The target is the protein with UniProt accession A7UA95, or a domain of it. Its site is a helical surface of aromatic and aliphatic side chains, interspersed with polar and acidic ones. All structures and binding outcomes described here are predicted computationally rather than measured.

Target sequence: ASLSLLSISDLVPDLQFIFFWMSNAIEILYFIQQKSPAYMQTIELMDDKAGSKESLLSATISANEEAMTILEEVIMYTFQQCVYYITKTLYVVLPGLLDCNPFGTEPSSEQCRRAAGVCVCAVCVMPEAVRRVVSVFQTTSDLLQQYQVHSEIQSQMFAYLFFFTNVSLFNQLIDKGPARGWFQRSRVLQIQASVKILLDWAKGAGHNHLAQKFFAKFCSTVTILASPPQQLSQMSWKALCAEHPSLKPVQLHRILTQYQLMAELGPLPIWQPSSEDEAYIYRTVDLLESFENH

Starting minibinder, 86 residues: SDEAERMAEDARRMIEEAQRLAEQGNHEEAIRLLLEAAEIAARSGDPYLIAKVALTAIVIAFQTGDEDVIRRAEEVLRRAKELMRS

Co-folded model of the target and the binder:
Amino acid sequence: ASLSLLSISDLVPDLQFIFFWMSNAIEILYFIQQKSPAYMQTIELMDDKAGSKESLLSATISANEEAMTILEEVIMYTFQQCVYYITKTLYVVLPGLLDCNPFGTEPSSEQCRRAAGVCVCAVCVMPEAVRRVVSVFQTTSDLLQQYQVHSEIQSQMFAYLFFFTNVSLFNQLIDKGPARGWFQRSRVLQIQASVKILLDWAKGAGHNHLAQKFFAKFCSTVTILASPPQQLSQMSWKALCAEHPSLKPVQLHRILTQYQLMAELGPLPIWQPSSEDEAYIYRTVDLLESFENH
Amino acid sequence: SDEAERMAEDARRMIEEAQRLAEQGNHEEAIRLLLEAAEIAARSGDPYLIAKVALTAIVIAFQTGDEDVIRRAEEVLRRAKELMRS
């Protein structure tokens, strides 16, 4: 029952309401932008009797500014409301990515199994936990297209959703990973495979660039943790920082510490932070990311 | 023209009263007034007035919890959009 309350499908009517009014506000913005130059020109061509032309021009400029203020407030409010509903669901379903086993999933039909390389029914072969996350993104995409929401707003929406996913997964991995066994290599490989399914969705939906930018910290973390010990132990601190710029030095240090514990490696001189980074790490105790947009 | 200017002033006054009614929670009367104002605003030739009618209806739709008021706000918006196109 609680899982059905948190399903994205239960929130579709609320999202449809918001997107309907948002798309209409955008249409009104377009109308104003389209009509404003001609109306202003009409005023400028009027007979200037008793100064009424200047008064009308001033009132028109003021009316335009008032309308734009209201419009911006409505669009911002509706965007924030959409994000609130979507991320409420996303927050609940994302932890499942860390616990699922995508390698054990069997295609739901014989036809899907025979055509695995060309099967358009990718959802039928993915773990339920991954399917729930992808469904949030797919439903959001479907609604945005249904209501013809402006492409820039769609991009901002998905940028925020990837950012939210990044922060949520990273924070849970750092905070709960040791107790949950999520740093074990076999588990990390399962997490990496689950993340790849979401990234493949993002690429197919035309949002690859947004995922690359806003989901980078978690993806870098998983990439490091999935690396074979022989390969990773040959990479210096400087090389790792350069390859993974999305990670703060304190975060990279913590990830390498967990990797050493999992791989039963002692401290490696090659992973010693630079003096500058070491000073930063010493001063910084908070490893977690903020959900506030940076 | 003097007629268009008079209509613009009438529409402006009606929209301001609708906004006041909405702030007081009287959304049903605000919507009724907006529907009337839409016709006058369109005849005034001032595109900002008809846009303001539509925007006020959108704001009311988010302020109310009443499905009947929402449906009527949608009617105002639909009518305003028709008038914007003519």

The binder meets the site mainly through helices 3 and 4. Below, target residues are marked as such; all others are the binder's.

Candidate 1 has threonine in place of Tyr48 (helix 3) and valine in place of Glu74 (helix 4). Tyr48 touches target Ile32, Tyr39, Thr60, Ala63 and Asn64 and hydrogen-bonds to target Ser36; Glu74 lies against target Phe20 and Trp21. The pair appears to impair predicted binding severely. Val74 keeps both partners, but Thr48 reaches only target Ala63, and Lys52 loses its salt bridge to target Glu66. Neither change can be blamed individually.

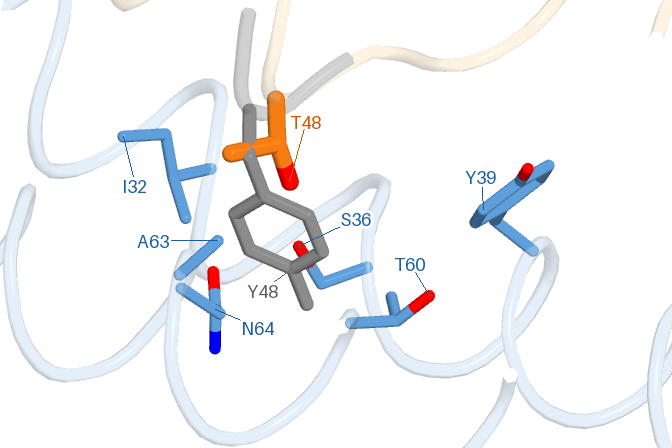
Threonine in place of Tyr48 near target Ser36, Tyr39 and Ala63, with the old side chain gray, the new orange and target residues blue. The close-ups each come from a single predicted structure, whose polar contacts are dashed; the text goes by what most predictions agree on, which may be fewer bonds.

Candidate 2 has asparagine in place of Gly45, a loop residue grazing target Tyr39, and arginine in place of Lys81 (helix 4), which hydrogen-bonds to target Asn24 and pairs with target Glu27. The predicted outcome is a large loss of affinity. The binder cannot be placed reliably, so no contacts explain the loss.

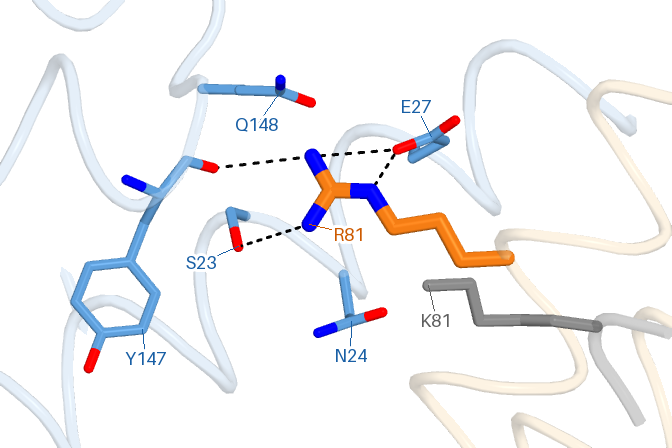
Arginine in place of Lys81, with target Asn24 and Glu27.

Candidate 3 has leucine in place of Phe62 (helix 3) and phenylalanine in place of Leu77 (helix 4). Phe62 touches target Phe17, Trp21, Tyr77 and Thr78; Leu77 touches target Phe20, Trp21 and Asn24. When these changes are introduced, modelled binding improves, and both are carried forward. Leu62 gives up target Phe17, Phe77 trades target Phe20 for Ile28, and Lys81 loses its hydrogen bond. The redistributed bulk may fit better around target Trp21.

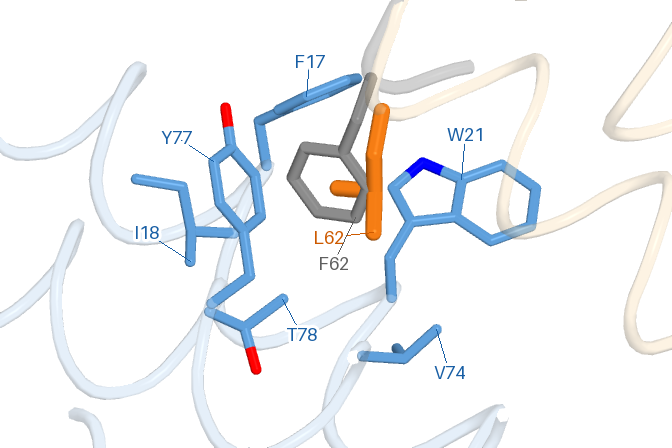
Leucine in place of Phe62, with target Phe17, Trp21, Tyr77 and Thr78.

Candidate 4 has methionine in place of Ile70 (helix 4), which touches target Phe17, and leucine in place of Phe77, which touches target Trp21, Asn24 and Ile28. In silico, its affinity is on par with the running best, which stands. Met70 only grazes target Trp21, and Leu77 loses target Ile28. Lys81 regains its hydrogen bond to target Asn24, perhaps compensating.

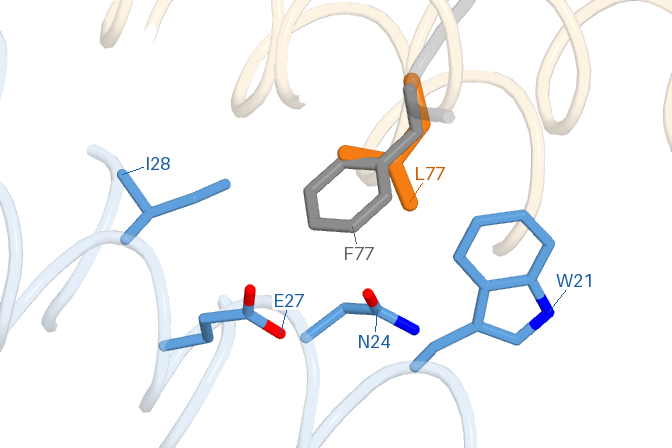
Leucine in place of Phe77, with target Trp21, Asn24 and Ile28.

Candidate 5 has valine in place of Ala38 (helix 2), isoleucine in place of Leu55 (helix 3) and leucine in place of Phe77. Ala38 has no lasting target contact, whereas Leu55 meets target Ile28, Ala67, Ile70 and Leu71. Relative to the running best, it is expected to bind about the same and is not kept. Ile55 retains those partners and Leu77 trades target Ile28 for Phe20, suggesting comparable hydrophobic packing.

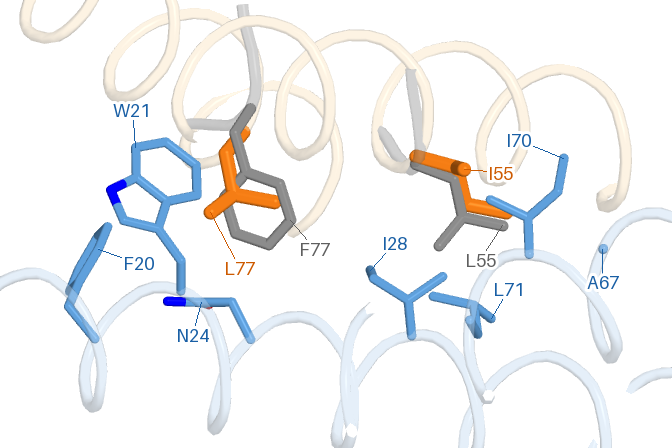
Isoleucine in place of Leu55 and leucine in place of Phe77, with target Trp21, Ile28 and Leu71.

Candidate 6 has asparagine in place of Gly45, leucine in place of Phe77 and valine in place of Ala51 (helix 3), which touches target Phe31 and Ile32. Once these are in the sequence, computed affinity is essentially unchanged, and the running best stands. Val51 keeps both partners. Asn45 forms a backbone hydrogen bond with target Tyr39, possibly offsetting contacts lost by Asp46 and Pro47.

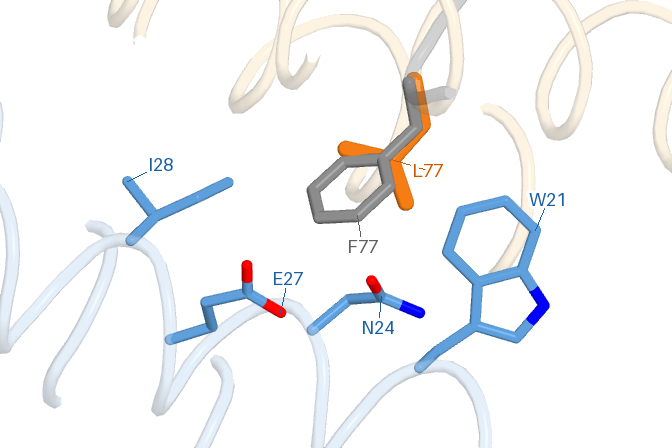
Leucine in place of Phe77, beside target Trp21, Asn24 and Glu27.

Candidate 7 has valine in place of Ala51 and isoleucine in place of Leu55, both facing the hydrophobic residues just described. The pair appears to improve predicted binding slightly and is carried forward. Val51 picks up target Ile28 as Ile55 releases it, and Leu62 reaches target Phe17. The two β-branched side chains, a helical turn apart, may complement each other, since neither brings a gain in its earlier combination.

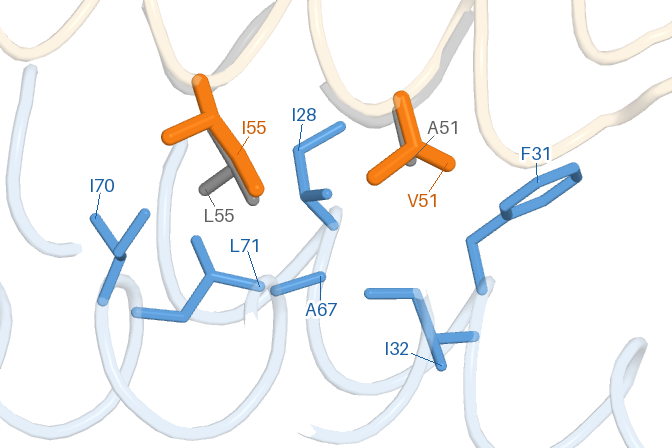
Valine in place of Ala51 and isoleucine in place of Leu55, with target Ile28, Ile32 and Leu71.

Candidate 8 has leucine in place of Ile70, which rests against target Phe17. The predicted outcome is no real change in affinity, and isoleucine stays. Leu70 touches both target Phe17 and Trp21, so either aliphatic shape seems to suit this aromatic patch.

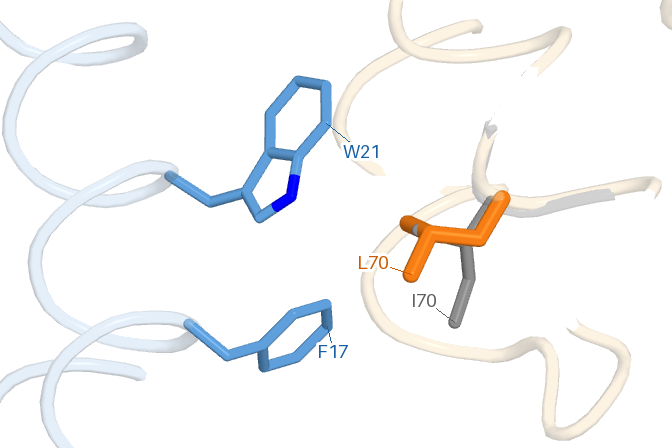
Leucine in place of Ile70, with target Phe17 and Trp21.

Candidate 9 has leucine in place of both Ile50 (helix 3), now without a lasting target contact, and Phe77, which still touches target Trp21, Asn24 and Ile28. When they are introduced, modelled binding holds steady; neither is kept. Leu50 remains unengaged. Leu77 loses target Ile28 while the Lys81 hydrogen bond returns, plausibly an even exchange.

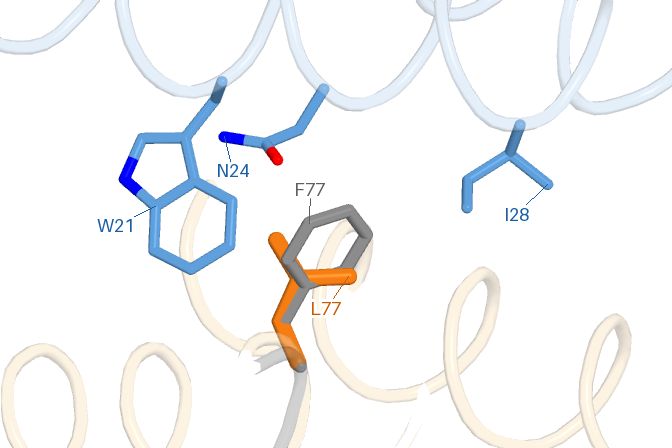
Leucine in place of Phe77, near target Trp21, Asn24 and Ile28.

Candidate 10 has tyrosine in place of Arg85, which lies near the end of helix 4 and can form a salt bridge with target Glu27. In silico, affinity roughly matches the running best, and arginine stays. Tyr85 lies against target Phe31, so aromatic packing may substitute for the charge pair.

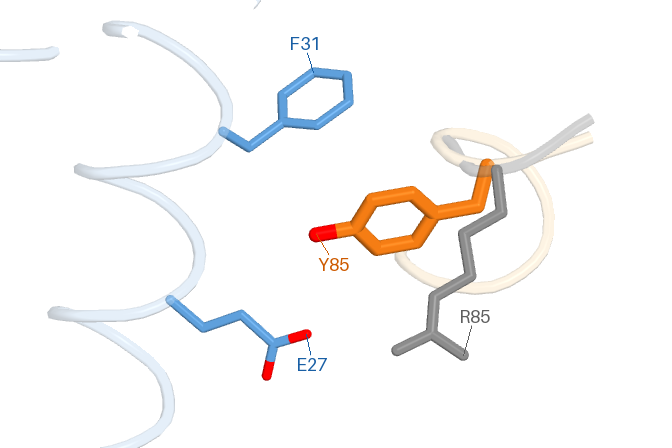
Tyrosine in place of Arg85, with target Glu27 and Phe31.

Candidate 11 has leucine in place of Glu9 (helix 1), Ile60 (helix 3) and Phe77, of which only the last consistently touches the target. Relative to the running best, it is expected to bind similarly and is not kept. Leu9 and Leu60 add no lasting contact, and the Lys81 hydrogen bond may again offset the loss of target Ile28.

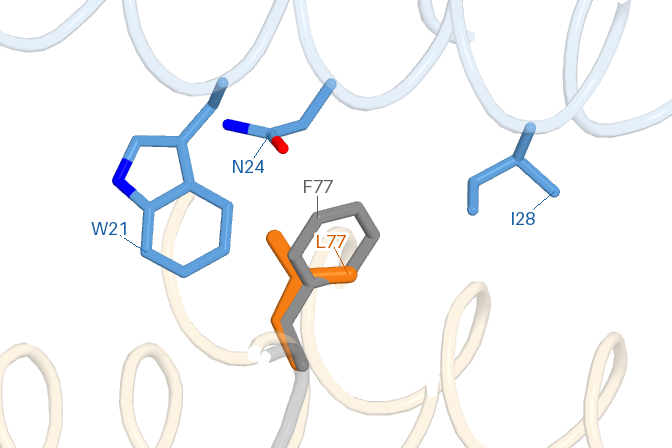
Leucine in place of Phe77, alongside target Trp21, Asn24 and Ile28.

Candidate 12 has serine in place of Ala37 (helix 2), tyrosine in place of Thr56 (helix 3) and leucine in place of Met84 (helix 4). Only Met84 has steady partners, target Ile28 and Phe31. Once all three are in the sequence, computed affinity is slightly higher, and they are carried forward. Leu84 keeps only target Phe31, which Val51 loses, while Ser37 and Tyr56 remain unengaged. These contacts do not explain the gain.

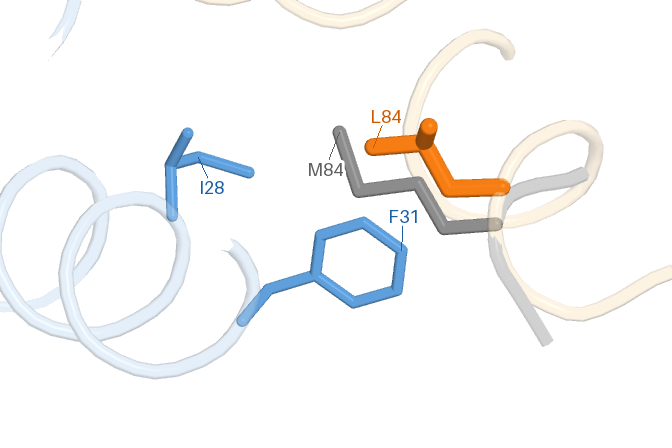
Leucine in place of Met84, with target Ile28 and Phe31.

Candidate 13 has threonine in place of Tyr48, which now hydrogen-bonds to target Ser36 and Asn64 and touches target Tyr39, Thr60 and Ala63. The change appears to have little effect on predicted binding, and tyrosine stays. Thr48 keeps only target Thr60 and Ala63, and the Lys52 salt bridge disappears. The loss in candidate 1 may therefore reflect Val74, the combination, or a less tolerant starting sequence.

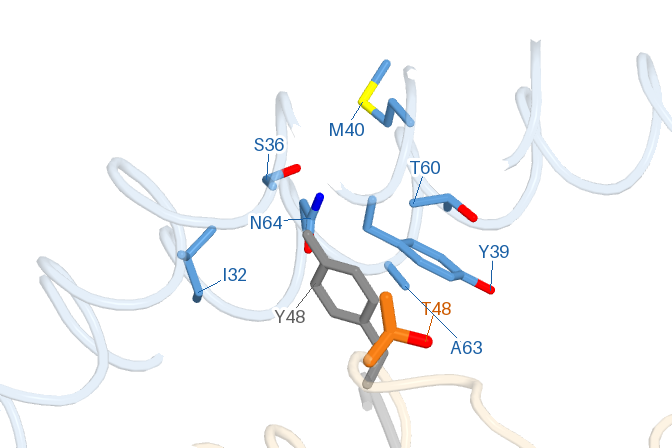
Threonine in place of Tyr48, with target Ser36, Thr60, Ala63 and Asn64.

Candidate 14 has arginine in place of Lys81, which forms a salt bridge with target Glu27. The predicted outcome is no appreciable change in affinity, and lysine stays. Arg81 preserves the bridge, suggesting that either cation serves here and that the loss in candidate 2 depends on the combination or the surrounding sequence.

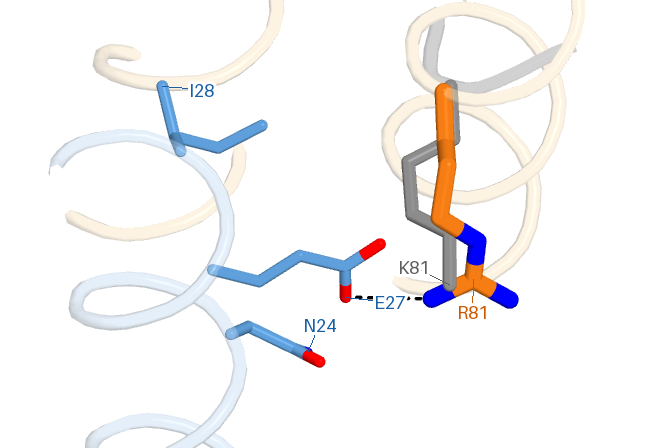
Arginine in place of Lys81, with target Asn24, Glu27 and Ile28.

The overall best is candidate 12, predicted to bind far better than the start, with a confidently modelled interface. Its changes are Ser37, Val51, Ile55, Tyr56, Leu62, Phe77 and Leu84.

Final sequence: SDEAERMAEDARRMIEEAQRLAEQGNHEEAIRLLLESAEIAARSGDPYLIVKVAIYAIVIALQTGDEDVIRRAEEVFRRAKELLRS

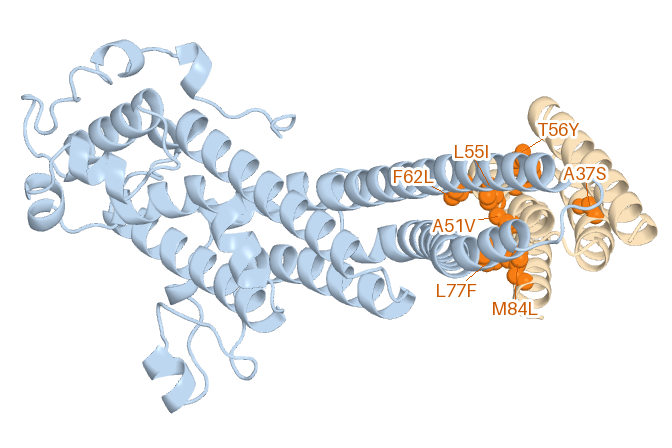
The final complex, with the target pale blue, the binder pale orange and side chains that differ from the start as orange spheres.

The predictions favor a largely hydrophobic face on helices 3 and 4. Branched aliphatic residues at 51 and 55 cover target Ile32, Ala67, Ile70 and Leu71, while Ala54 meets target Ile28 and Leu84 meets target Phe31. Ile58, Ala61, Leu62, Glu74 and Phe77 surround target Trp21. Leucine appears to serve about as well at 77, as it does in place of Ile70 against target Phe17.

Polar contacts come from Tyr48 and from cations at 52 and 81 facing target Glu66 and Glu27, although the Tyr48 hydrogen bonds and Lys52 bridge look dispensable in the final design. The combinations to avoid, at least in the starting sequence, are Thr48 with Val74 and Asn45 with Arg81. Overall, the predictions favor modest reshaping of hydrophobic side chains, and an added contact alone need not raise computed affinity.